# An antibody against a TipAS antibiotic-recognition domain

The site posed a problem of mixed chemistry: a largely helical surface where valine, leucine and proline lay among arginines, glutamates and glutamines. A binder had to cover the nonpolar patches while leaving the polar groups with partners. The target was a TipAS antibiotic-recognition domain-containing protein from Chitinimonas arctica, and the binder was an antibody Fv.

Target sequence: MYRQEPSVHQQTGIDPDMMAYIGRAASQFRLSIYARYLDETEMARMRQHYGQNAVEWPPLISQVRGLMASGAAADSPSARELADRWNQLSRPFAGDDAATRQKLRLAMQEAPELLHGTGIDQAMLDYVRAGISSPT

Starting Fv: VH: QVQLVQSGAEVKKPGASVKVSCKASGYTFTSYYMHWVRQAPGQGLEYMGWINPKDGNTNYAQKFQGRVTMTRDTSISTVYMEVRRLRSDDTAVYYCATAKNQRFVWGQGTLVTVSS VL: DIVMTQSPSSLSASVGDRVTITCRASQNVMNNLHWYQHEPGKAPKLLIYAASTLAGGVTSRFSGSGSGTDFTLTISTLQPEDFATYYCLQLLSDILTFGGGTKVDIK

All structures and binding effects here were computed and would need confirming by experiment. Numbering runs sequentially along each chain. Binder residues are marked heavy or light, and each candidate was compared with the baseline, the best design up to that point.

## Heavy CDR2 and light CDR3

Heavy Asp55→Ala seemed, in the prediction, to diminish affinity sharply. The aspartate had accepted a hydrogen bond from target Gln63, which heavy Tyr33 and Asn52 also bonded. Alanine cannot do this, and the candidate had no reliable pose, suggesting that the carboxylate was an important part of that network.

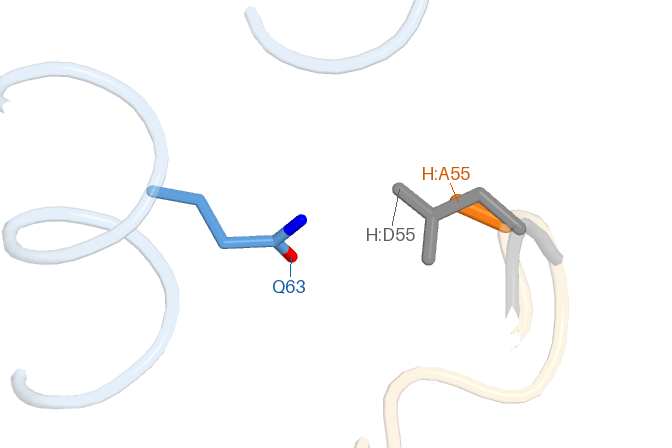
Heavy Asp55→Ala overlaid on the baseline pose near target Gln63, with the old side chain gray, the new one orange and target residues blue. Each close-up shows one of several predicted models, with close polar atoms joined by dashes; the text counts only contacts that most of the models share.

With light Leu92→Phe, the binder was expected to bind about as tightly as the baseline. Leucine's backbone had bonded to target Arg24, whereas phenylalanine only grazed target Pro58 and Gly117. The pose shifted, also costing light Leu91 its backbone bond to Arg24 and light Tyr49 its packing on target Tyr50. These contacts appeared dispensable, but the mutation was not kept.

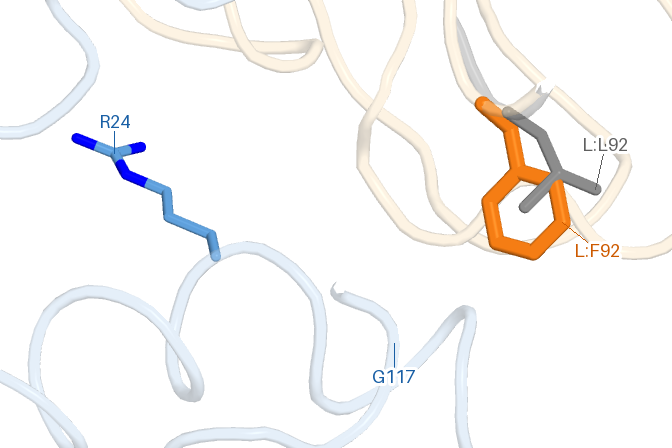
Light Leu92→Phe with target Arg24 and Gly117.

The light Asp94→Ala candidate was predicted to show weaker binding. Aspartate had rested against target Pro58 and Ser62, which alanine scarcely reached. The pose moved, and light Tyr49 and Leu91 lost the same contacts as in the previous candidate. Since those losses had been tolerated there, the smaller, uncharged side chain was the likelier cause.

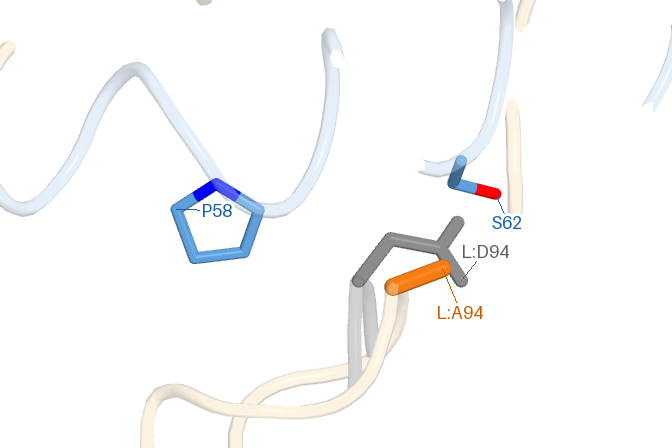
Light Asp94→Ala with target Pro58 and Ser62, the old binder overlaid on the new pose.

Once heavy Trp50→Leu was in the sequence, computed affinity was far lower. Tryptophan had lain against target Pro59 and Gln63, and no dependable pose emerged with leucine. Flat aromatic faces pack well on proline rings, and a branched aliphatic group probably could not supply that surface.

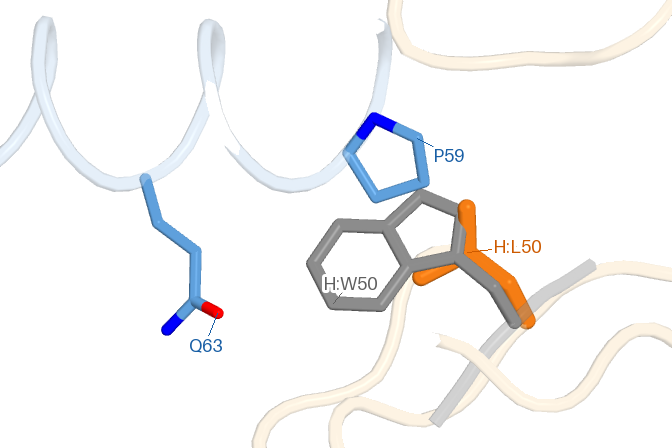
Heavy Trp50→Leu overlaid on the baseline pose, with target Pro59 and Gln63.

## The CDR1 loops and their CDR3 neighbors

Heavy Gln102→Tyr/light Leu92→Ser appeared to reduce predicted affinity severely. Heavy Gln102 had packed on target Gln52, and light Leu92 had made its backbone bond to target Arg24. The candidate gave no trustworthy pose. A bulky tyrosine may have crowded the interface, or serine may have left the light loop poorly supported, but the two could not be separated.

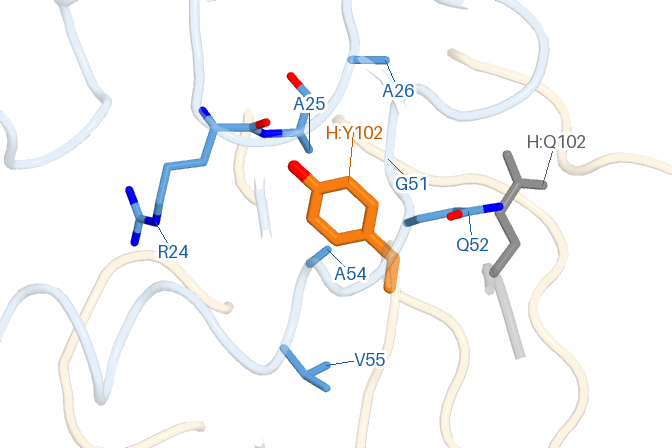
Heavy Gln102→Tyr overlaid on the baseline pose, with target Arg24, Gln52, Val55 and neighbors.

With heavy Met34→Ile/light Asn31→Ser, the binder was expected to bind more tightly, and this became the baseline. Neither residue at heavy 34 held a steady target contact. Light Asn31 had brushed target Ser27, while serine had no lasting partner, and heavy Asn57 stopped packing on target Gln63. The contacts did not explain the gain.

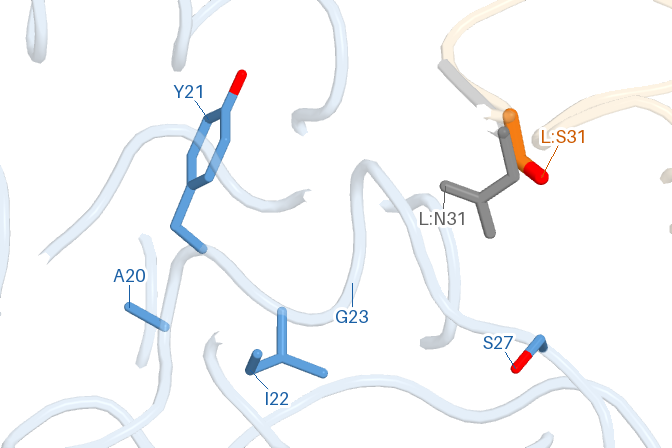
Light Asn31→Ser with target Ala20 through Gly23 and Ser27.

The heavy Ser31→Arg/light Asp94→Ser candidate was modelled as binding more weakly than this baseline. Heavy Ser31 had bonded through its backbone to target Arg85, whereas arginine packed on and bonded to target Gln88. Light Ser94 only skimmed the Pro58 and Ser62 surface that aspartate had covered. The shifted pose brought heavy Asn57 onto target Gln63 and heavy Ala99 onto target Val55, without making up the loss. Removing light Asp94 had already proved costly, although placing another positive charge near Arg85 may have contributed.

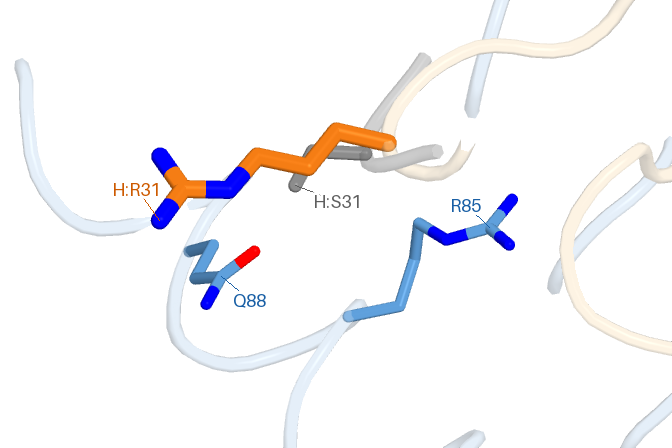
Heavy Ser31→Arg with target Arg85 and Gln88.

Once heavy Asn101→Gln/light Met30→His/light Thr53→Glu/light Leu91→Gln were in place, predicted affinity was lower. The longer heavy Gln101 packed on target Gln52, light His30 kept methionine's contact with target Gly117, and light 53 still had no steady partner. Light 91 exchanged its backbone bond to target Arg24 for packing on target Pro58. As the pose moved, heavy Asn57 and Ala99 gained packing, but heavy Tyr32 lost a bond to target Gln88 and light Tyr49 came off target Tyr50 and Gly51. A polar amide may have suited the nonpolar patch around Pro58 poorly, though no mutation was isolated.

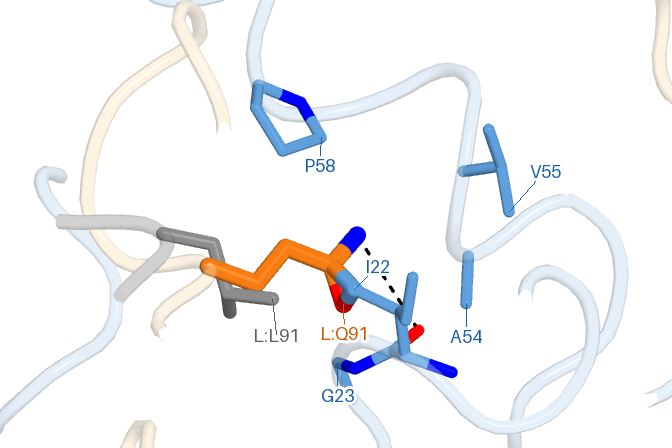
Light Leu91→Gln with target Ile22, Gly23, Ala54, Val55 and Pro58, the old binder overlaid on the new pose.

Light Ser31→Thr/light Asn32→Asp seemed to cut computed affinity drastically, leaving no credible pose. Light Ser31 had lacked a steady contact, while light Asn32 had hydrogen-bonded to target Arg24. An aspartate near arginine might look attractive, but a carboxylate cannot donate hydrogen bonds and is costly to bury. That was one possible cause, and the added branch of threonine was another.

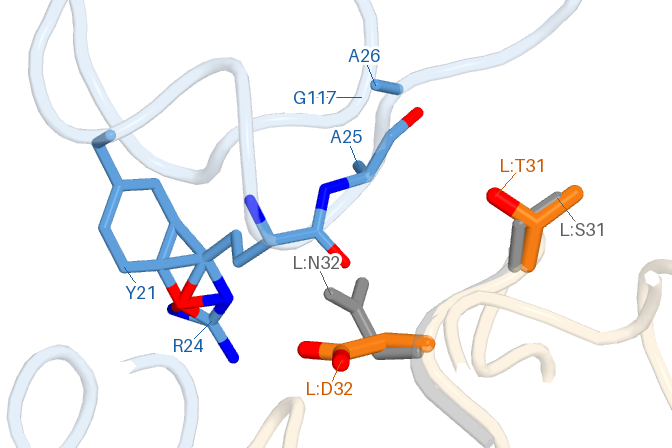
Light Ser31→Thr/light Asn32→Asp overlaid on the baseline pose, with target Tyr21, Arg24, Ala25, Ala26 and Gly117.

## Around target Arg30 and heavy CDR3

With heavy Asn57→Glu/heavy Ala99→Gly/light Ser31→Asp/light Leu96→Phe, tighter binding was expected, and all four were carried forward. Light Asp31 gained packing on target Ala26 and a salt bridge to target Arg30. Light Phe96 covered target Val55 and Pro58 as leucine had, with a broader nonpolar face. Heavy 57 stayed at the edge of target Gln63, and heavy 99 in glancing contact with target Asn53, Val55 and Glu56. The salt bridge was the most visible change, but the gain belonged to the group.

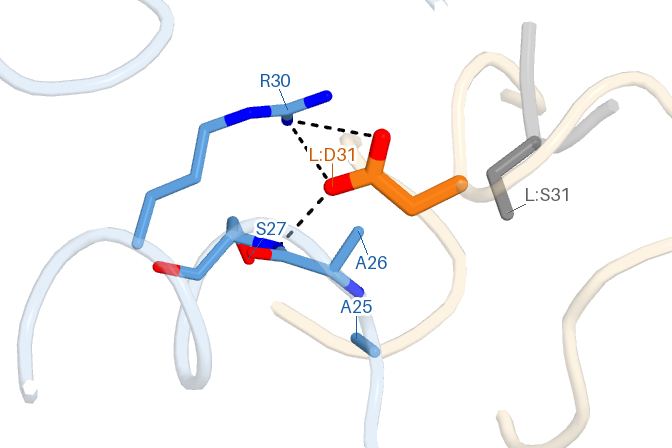
Light Ser31→Asp with target Ala25, Ala26, Ser27 and Arg30.

The light Asp31→Ile candidate was predicted to bind on par with the new baseline. Isoleucine gave up target Ala26 and the Arg30 salt bridge and packed on target Ile22 instead, while light Leu91 gained packing on target Val55. The salt bridge was apparently replaceable, perhaps by this nonpolar contact. Aspartate stayed in the baseline.

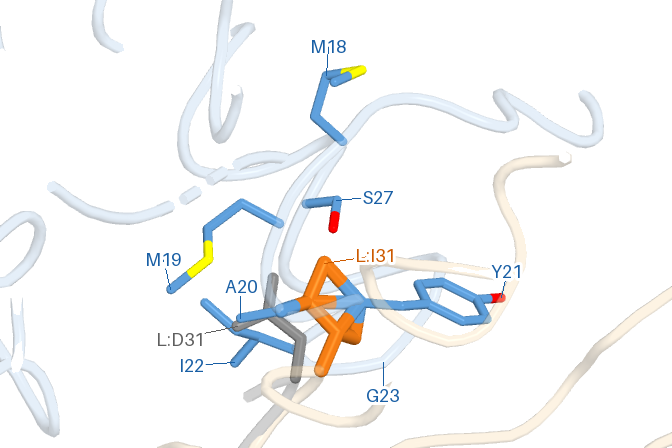
Light Asp31→Ile with target Met18 through Gly23 and Ser27.

Once heavy Arg103→Asp was introduced, modelled affinity was higher, and the mutation was kept. Neither side chain held a steady target contact, but the pose shifted and light Ser65, in the framework, came to rest on target Ala20. The charge reversal may have acted through loop shape or longer-range electrostatics, since direct contacts offered no explanation.

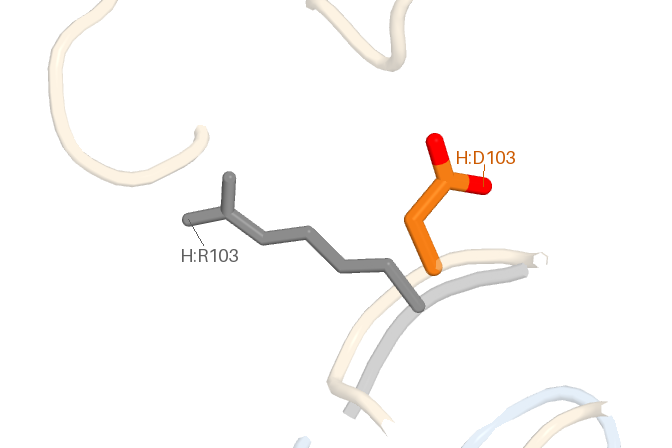
Heavy Arg103→Asp, with no target residue close enough to be drawn.

## Around target Gln63 and Pro58

Heavy Ser31→Asn/heavy Trp50→Tyr/heavy Glu57→Thr/light Asn32→Ala seemed to leave predicted affinity intact, and the baseline stood. Where serine had made only faint contacts, heavy Asn31 bonded to target Gln88 and, through its backbone, to target Arg85. Heavy Tyr50 kept the packing on target Pro59 but not Gln63, which heavy Thr57 now packed on and bonded. Light Asn32 had by then only grazed target Gly117, and alanine had no steady contact. Light Ser65 left target Ala20. Gains and losses may have cancelled, and the tolerance of tyrosine fitted a preference for an aromatic ring at heavy 50.

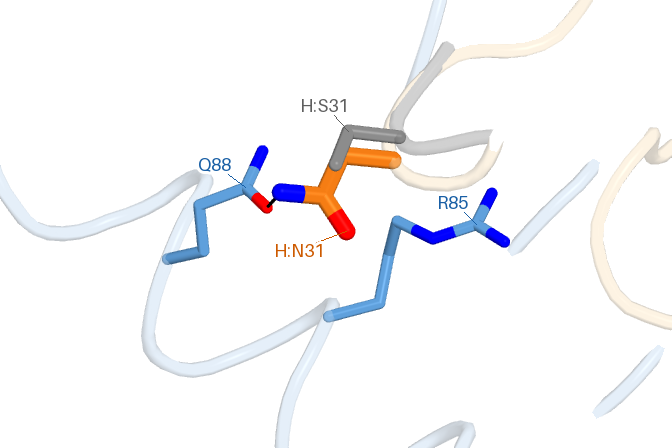
Heavy Ser31→Asn with target Arg85 and Gln88.

With light Leu91→Met/light Ser93→Gly, the binder was expected to bind less tightly. Methionine packed on target Val55, which leucine had only brushed, and light 93 remained at the fringe of target Pro58. However, light Tyr49 lost its hydrogen bond to the backbone of target Tyr50, and light Ser65 lost target Ala20. Both new residues are more flexible than the old ones and may have loosened the loop.

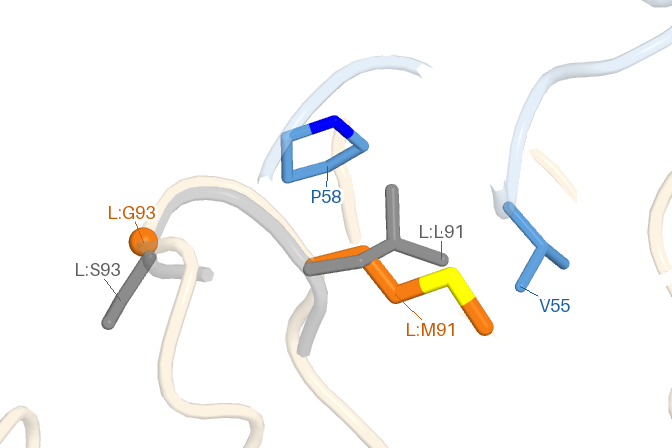
Light Leu91→Met/light Ser93→Gly with target Val55 and Pro58.

## The resulting interface

The best design overall was the baseline established by heavy Arg103→Asp. It carried heavy Met34→Ile/Asn57→Glu/Ala99→Gly/Arg103→Asp and light Asn31→Asp/Leu96→Phe. It was predicted to bind far better than the starting Fv, with a confidently modelled interface.

Final Fv: VH: QVQLVQSGAEVKKPGASVKVSCKASGYTFTSYYIHWVRQAPGQGLEYMGWINPKDGETNYAQKFQGRVTMTRDTSISTVYMEVRRLRSDDTAVYYCATGKNQDFVWGQGTLVTVSS VL: DIVMTQSPSSLSASVGDRVTITCRASQNVMDNLHWYQHEPGKAPKLLIYAASTLAGGVTSRFSGSGSGTDFTLTISTLQPEDFATYYCLQLLSDIFTFGGGTKVDIK

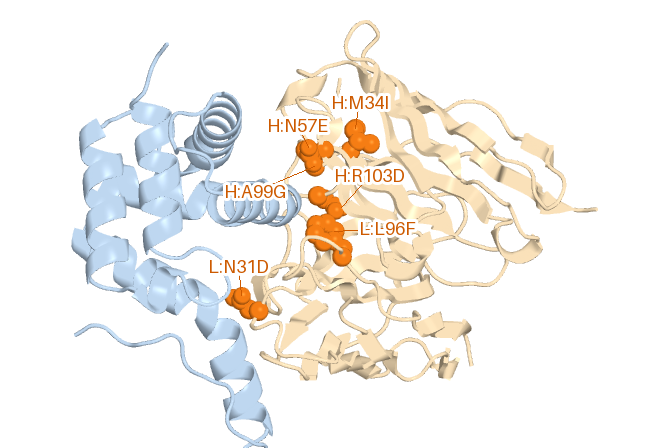
The final complex, with the target pale blue, the binder pale orange and side chains that differ from the start as orange spheres.

The predictions favored a binder centered on the target stretch from Val55 to Gln63. Aromatic side chains covered its nonpolar parts: heavy Tyr33 and Trp50 on Pro59, heavy Phe104 on Val55, and light Phe96 on Val55 and Pro58. Target Gln63 called for hydrogen-bonding partners, supplied by heavy Tyr33, Asn52 and Asp55, while aspartate was preferred at light 94 beside Pro58 and Ser62. Around this core, heavy Lys54 paired with target Glu81, heavy Thr30 and Asn52 bonded to target Arg85, and light Tyr49 bonded to the backbone of target Tyr50. Light 31 accepted either an acidic or a nonpolar side chain, and heavy 103 favored aspartate over arginine despite lacking a steady contact.

The predictions argued most clearly against trimming heavy Asp55 or light Asp94 and against replacing the ring at heavy 50 with leucine. Tyrosine at heavy 102, aspartate at light 32 and replacements for light Leu91 also warranted caution, although each was tried only alongside other mutations.